The STAS domain-containing protein from Zobellia presents a chemically mixed site: a helical surface where glycines leave the backbone exposed, flanked by hydrophobic side chains and by charged ones. A binder has to cover this surface while providing partners for the polar groups it buries. The binders compared here are nanobodies. Their structures are computed, and every statement about binding is inferred from those models rather than measured.

Target sequence: MPLQITEARGIFCVHGTLNSKSANILIRHIGGYLGSDRRVVINLERLKSIDVNGASALRQLYDYAVKKNRQITILGKANENVLSSFRKINSTYILGGN

Starting nanobody: EVQLVESGGGVVQPGGSLRLSCAASGFTLSSYSMYWYRQAAGIERELIARINPGGSTKYVDSVKGRFTISRDNSENTMYLQMNSLRAEDTGLYYCAKFDLTKGNTITEIWGQGTLVTVSS

Numbering is sequential along each chain, not by an antibody scheme. In the starting model, the nanobody's CDR1 and CDR3 loops meet the target helix around Arg28, Gly31 and Gly32, and CDR3 extends to target Tyr64 and Lys68. Each design is built on and compared with the baseline, the best sequence so far, which is initially the starting nanobody. Mutations carry forward only when a design becomes the baseline.

The first design combines Tyr32Glu and Glu108Trp and is expected to reduce affinity sharply. In the baseline, binder Tyr32 rests against target Arg28, while binder Glu108 hydrogen-bonds to target Tyr64 and forms a salt bridge with Lys68. The variant has no reliably modelled pose, and either the lost ring or the lost charge pair could be responsible.

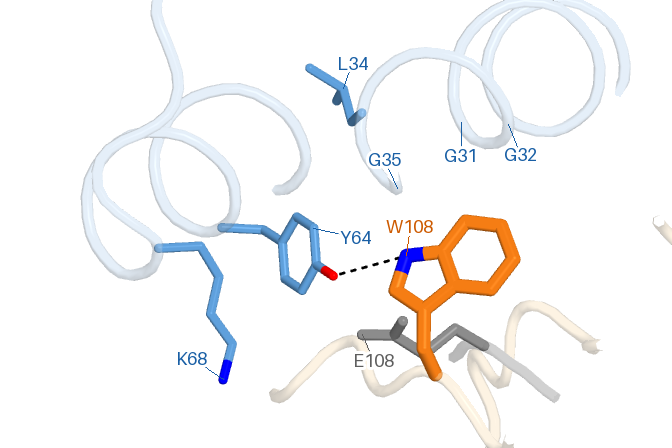
Glu108Trp is shown with the old side chain in gray, the new one in orange and target residues, including Tyr64 and Lys68, in blue. Throughout, dashed lines are the polar contacts of just the one model drawn; the description keeps to bonds found in a majority of the models.

Tyr32Asn alone is expected to give a weaker binder. Its placement on the target is uncertain, but a short amide probably cannot replace the broad face that tyrosine offers target Arg28.

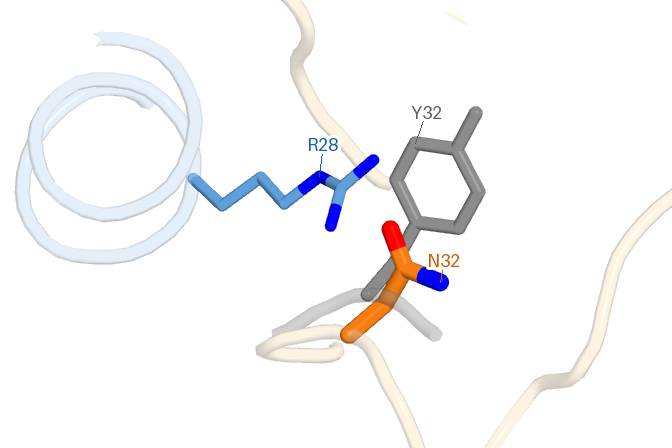
Tyr32Asn is shown beside target Arg28.

With Ser31Tyr and Ile106Tyr, affinity is expected to fall steeply. Binder Ser31 hydrogen-bonds to target Arg28 through its backbone, and Ile106 in CDR3 sits among target Ile27, Leu61 and Tyr64. A tyrosine may be too bulky for that hydrophobic patch, although no dependable complex emerges and the mutations cannot be judged separately.

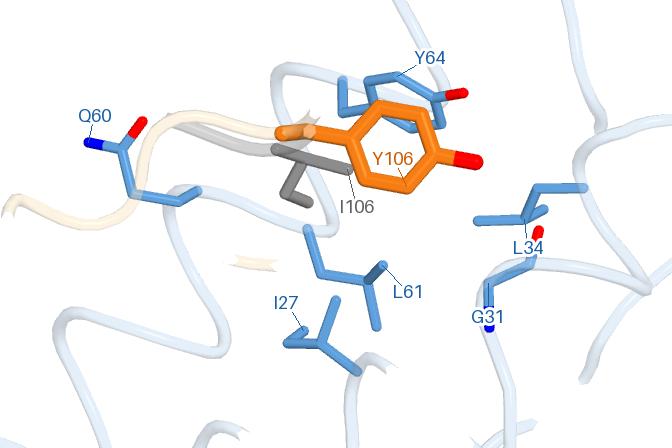
Ile106Tyr is overlaid on the baseline pose near target Ile27, Leu61 and Tyr64.

Pairing Asn104Gln with Glu108Gln is expected to yield a much weaker binder. In the baseline, binder Asn104 lies against target Gln60. Glutamine lengthens that side chain, while at position 108 it keeps the shape but removes the charge that pairs with target Lys68. Loss of the salt bridge is a plausible cause, but the new contacts are unresolved.

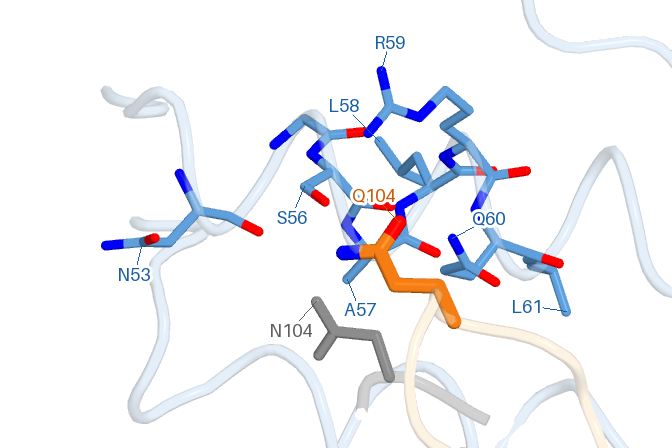
Asn104Gln is placed on the baseline pose near target Ala57 and Gln60.

Tyr35Val is expected to reduce affinity greatly. Binder Tyr35 covers target Gly32 and Tyr33 and hydrogen-bonds to the backbone of target Arg28 and His29. Valine has neither the reach nor the hydroxyl for this dual role, which may explain why the variant cannot be placed with confidence.

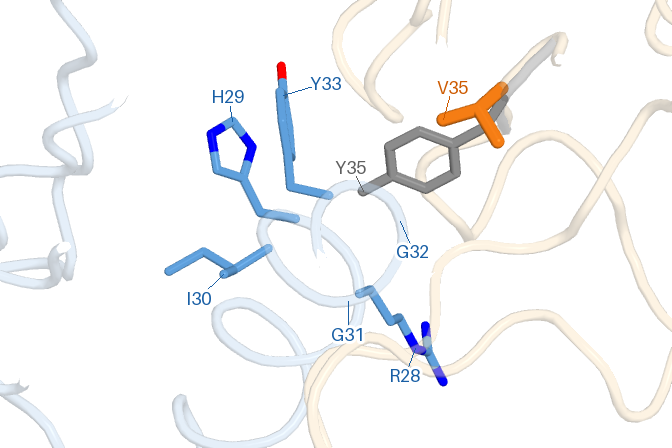
Tyr35Val is overlaid on the baseline pose beside target Arg28, His29, Gly32 and Tyr33.

The Tyr32Arg design is expected to be a far weaker binder. It lacks a trustworthy pose, but in the baseline geometry it would replace the ring next to target Arg28 with another positive charge. Repulsion could explain why the penalty exceeds that of asparagine.

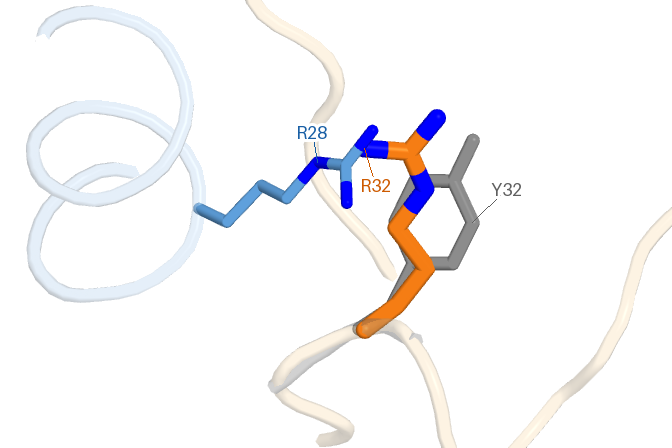
Tyr32Arg is set on the baseline pose next to target Arg28.

Ser33Tyr, in CDR1, is expected to enhance affinity, and this design becomes the baseline. The serine only grazes target Arg28 and His29, whereas the tyrosine lies against both and hydrogen-bonds to His29. The larger side chain appears to fill underused space while supplying a polar partner for the histidine.

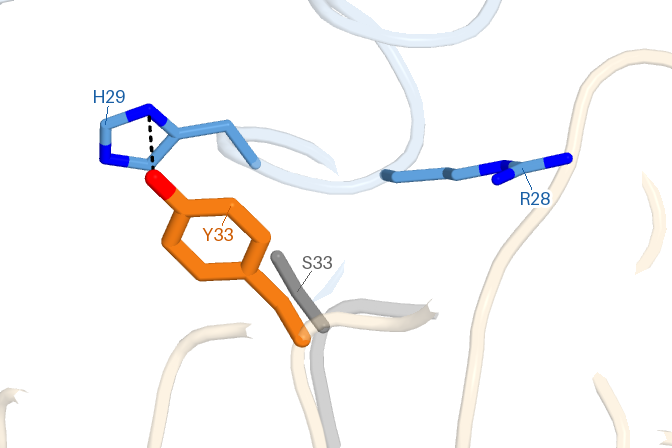
Ser33Tyr is shown with target Arg28 and His29.

Leu100Lys together with Asn104Leu is expected to lower affinity substantially. Binder Leu100 contacts target Ala23, Asn24 and Ile27, an uncharged patch that seems poorly suited to lysine. The other mutation removes a polar group beside target Gln60. The modelled arrangement is too uncertain to show which matters more.

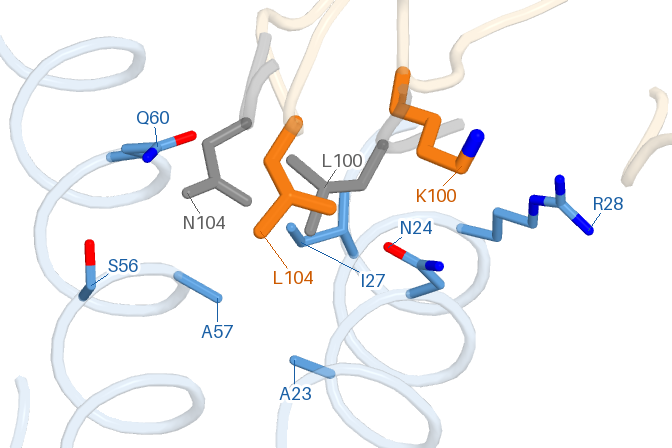
Leu100Lys and Asn104Leu appear with target Ala23, Asn24, Ile27 and Gln60.

Combining Ser31Arg and Asp99Asn is expected to produce a much weaker binder. In the baseline, binder Asp99 forms a salt bridge with target Arg28, which the Ser31 backbone also engages. No convincing pose results, perhaps because the pair removes a negative charge and adds a positive one around the same arginine.

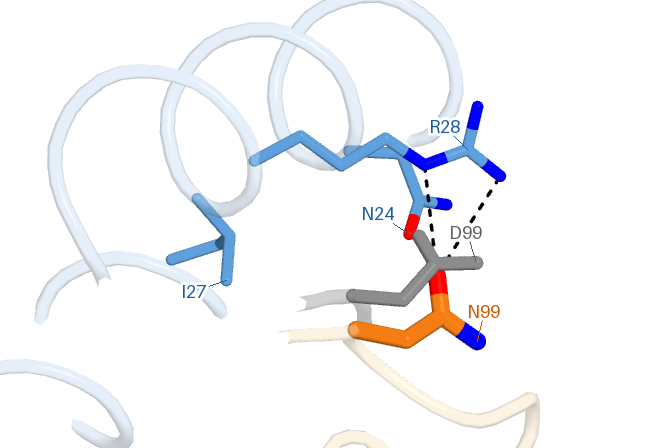
Asp99Asn is shown with target Asn24, Ile27 and Arg28.

Tyr32Trp is expected to leave affinity essentially unchanged, so the baseline keeps its tyrosine. The indole still lies against target Arg28, although the hydrogen bonds to that residue from binder Tyr32 and the Ser31 backbone, both present in this baseline, disappear. Taken with the asparagine and arginine results, this suggests that an aromatic face matters more here than the hydroxyl.

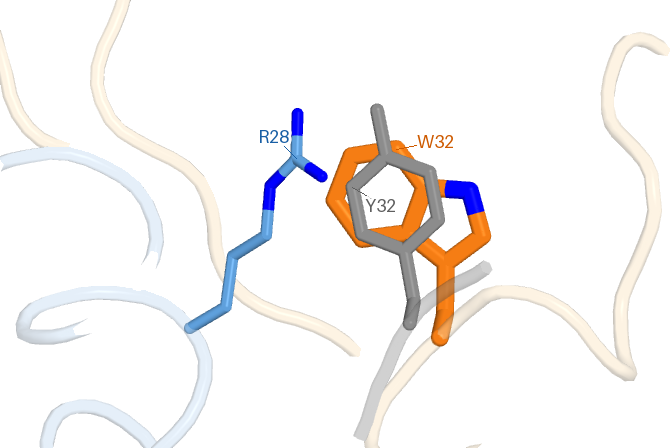
Tyr32Trp appears beside target Arg28.

The design carrying Tyr35Arg and Phe98Ile is expected to bind far more weakly. Binder Phe98 lies over target Gly31 and Gly32, with binder Tyr35 covering the adjoining surface. Flat rings can approach a helix closely where it has no side chains, and this design gives up both. That explanation is tentative, since its pose is poorly defined.

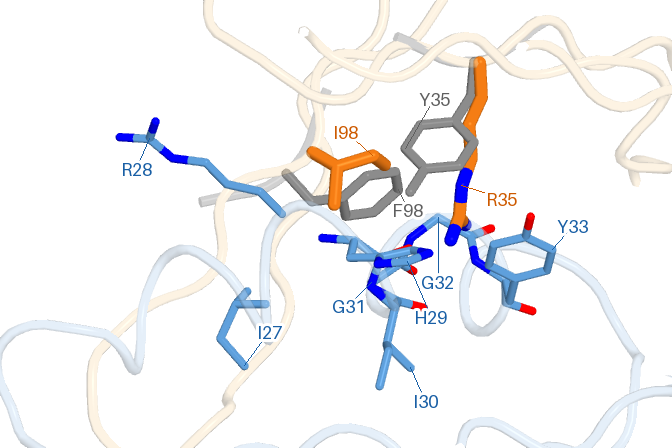
Tyr35Arg and Phe98Ile are overlaid on the baseline pose near target Gly31, Gly32 and Tyr33.

Tyr33Asp with Asn104Gly is expected to give a stronger binder, and both mutations enter the baseline. Binder Asp33 retains the contacts with target Arg28 and His29, including the hydrogen bond to His29, and its charge may suit the nearby arginine. Binder Gly104 hardly reaches target Gln60, which binder Ile106 now contacts. Elsewhere, binder Arg50 gains packing against target Tyr33 but loses its salt bridge to Glu7. Neither mutation can be credited alone.

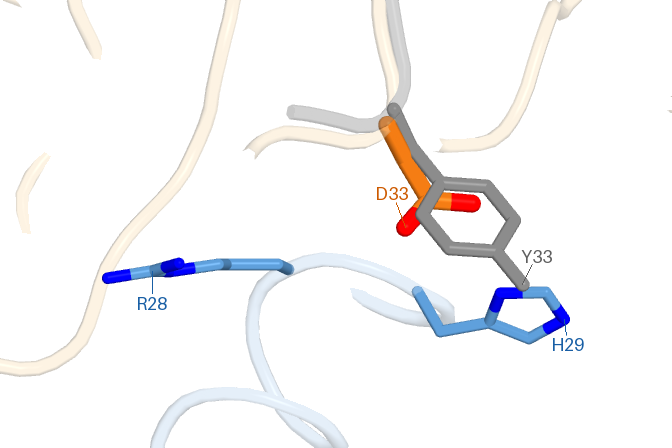
Tyr33Asp is shown with target Arg28 and His29.

Asp33Tyr with Thr101Gly is expected to enhance affinity, making this design the baseline. The restored tyrosine has the same target partners as the aspartate, and binder position 101 has no persistent contact before or after. Binder Arg50 regains its salt bridge to target Glu7, and framework residues Glu44 and Trp110 settle against target Asp37 and Gly35, respectively. Local contacts do not explain the gain, though glycine may let CDR3 adopt a more favorable shape.

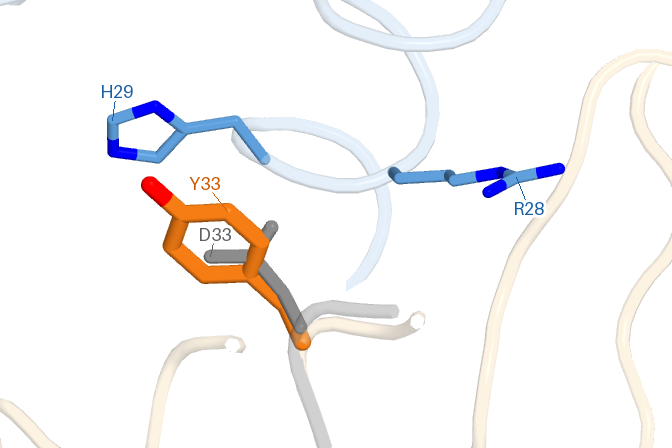
Asp33Tyr appears alongside target Arg28 and His29.

Phe98Glu is expected to cause a large drop in affinity. The variant has no well-defined pose, but it would put a carboxylate where the ring covers target Gly31 and Gly32. Burying a charge against this bare stretch of helix is probably costly.

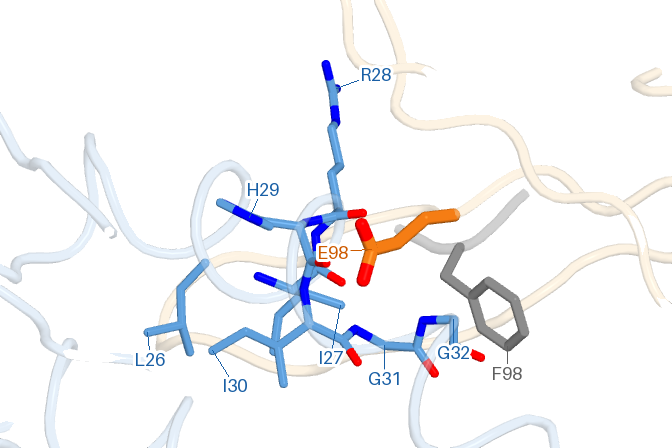
Phe98Glu is placed on the baseline pose beside target Gly31 and Gly32.

With Tyr32Gly and Thr105Leu, the nanobody is expected to be a much weaker binder. Binder Gly32 loses the tyrosine's hold on target Arg28, and Leu105 lacks even the threonine's marginal contact with target Gln60. Binder Ser31 also loses its hydrogen bond to Arg28, and binder Tyr33 separates from target His29. New hydrogen bonds from framework Arg45 to target Gly35 and Asp37 apparently do not compensate for the loosened CDR1.

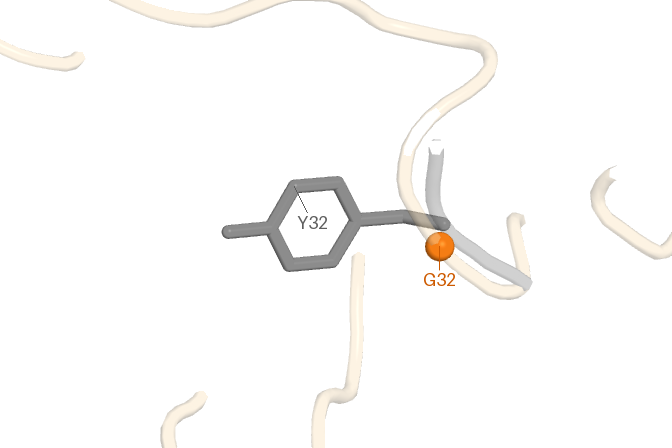
Tyr32Gly is shown with the baseline binder laid onto the new pose and no target residue near enough to draw.

Tyr33Arg plus Glu108Gln is expected to reduce affinity markedly. The first would bring a positive charge toward target Arg28 and His29, and the second neutralizes the partner of target Lys68. The new contacts cannot be assigned reliably. Every design that alters binder Glu108 fares badly, but each also carries another mutation.

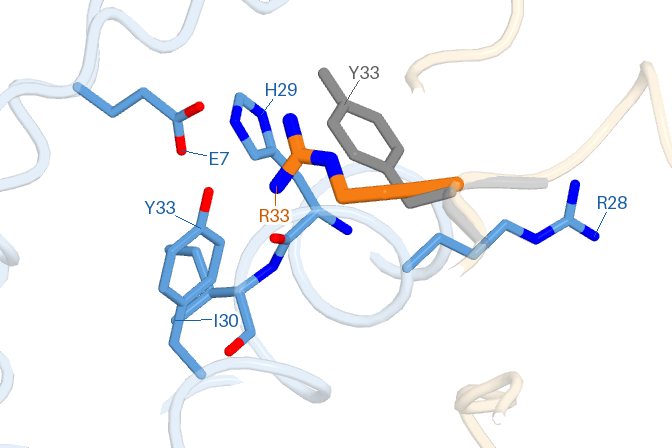
Tyr33Arg is overlaid on the baseline pose near target Glu7, Arg28 and His29.

Introducing Tyr32Glu and Phe98Asp is expected to weaken binding severely. Acids replace the rings that meet target Arg28 and the Gly31–Gly32 surface, and no credible complex is obtained. Any attraction between the new glutamate and Arg28 seems insufficient to offset the lost packing.

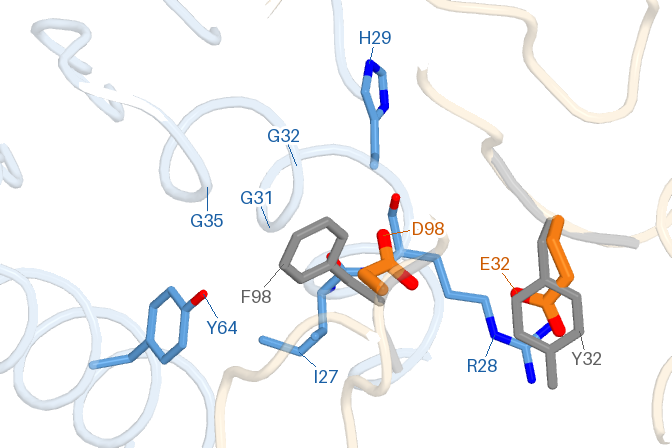
Phe98Asp and Tyr32Glu are set on the baseline pose with target Arg28, Gly31 and Gly32.

The Tyr33Thr and Phe98Glu design is expected to have far lower affinity. Its pose is uncertain, and threonine may be too short to engage target His29 as tyrosine does. Because Phe98Glu alone carries a large penalty, the result says little about threonine itself.

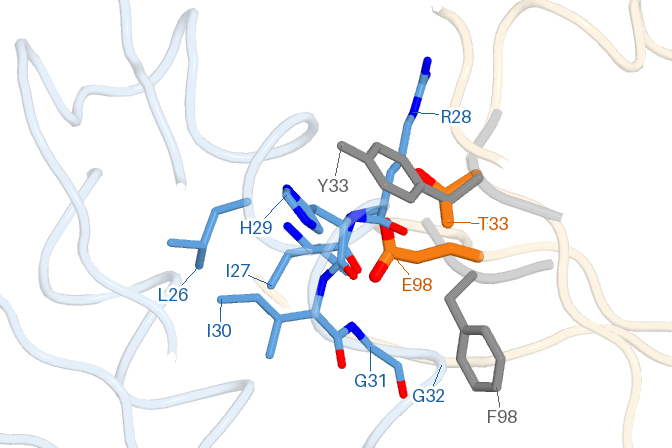
Phe98Glu and Tyr33Thr are placed on the baseline pose near target Arg28, His29, Gly31 and Gly32.

Phe98His combined with Ile106Thr is expected to make a much weaker binder. Histidine keeps a ring for target Gly31 and Gly32, but a smaller, more polar one. Threonine offers less nonpolar surface to target Ile27, Leu61 and Tyr64. Reduced hydrophobic packing is a reasonable inference, although the pose is unreliable and neither mutation is isolated.

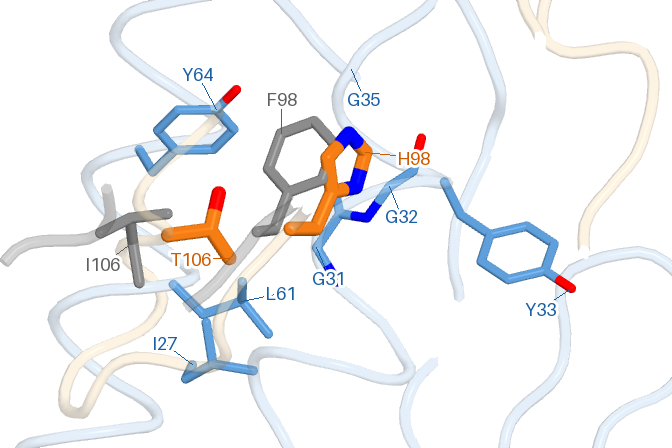
Phe98His and Ile106Thr are overlaid on the baseline pose with target Ile27, Gly31, Gly32, Leu61 and Tyr64.

The best design overall carries Ser33Tyr, Thr101Gly and Asn104Gly. It has a confidently modelled interface and is expected to be a much stronger binder than the starting nanobody.

Its sequence is: EVQLVESGGGVVQPGGSLRLSCAASGFTLSSYYMYWYRQAAGIERELIARINPGGSTKYVDSVKGRFTISRDNSENTMYLQMNSLRAEDTGLYYCAKFDLGKGGTITEIWGQGTLVTVSS

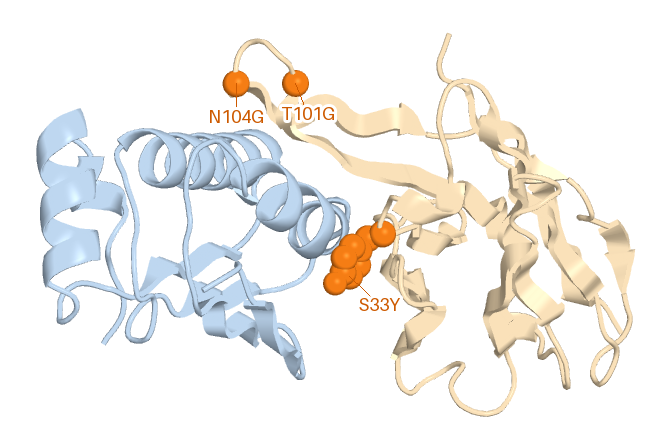
The whole final complex is shown with the target in pale blue, the binder in pale orange and the positions of Ser33Tyr, Thr101Gly and Asn104Gly as orange spheres.

Against this target, the predictions favor aromatic coverage of the helix running through Arg28, His29, Gly31 and Gly32. Single mutations give the clearest support: tyrosine or tryptophan at binder position 32 against the arginine, Tyr35 reaching the target backbone, and Phe98 over the glycines. Binder position 33 benefits from a side chain that both contacts and hydrogen-bonds to target His29. Tyrosine does this, as does aspartate in a design that also carries Asn104Gly.

Paired mutations give less direct support for keeping binder Leu100 and Ile106 aliphatic around target Ile27, and for keeping binder Asp99 and Glu108 acidic opposite target Arg28 and Lys68. Glycines at binder positions 101 and 104 are favored together, despite making little contact themselves. The predictions argue against adding positive charge near target Arg28, placing acids over the exposed glycines, or exchanging the rings at binder positions 32, 35 and 98 for small or charged side chains.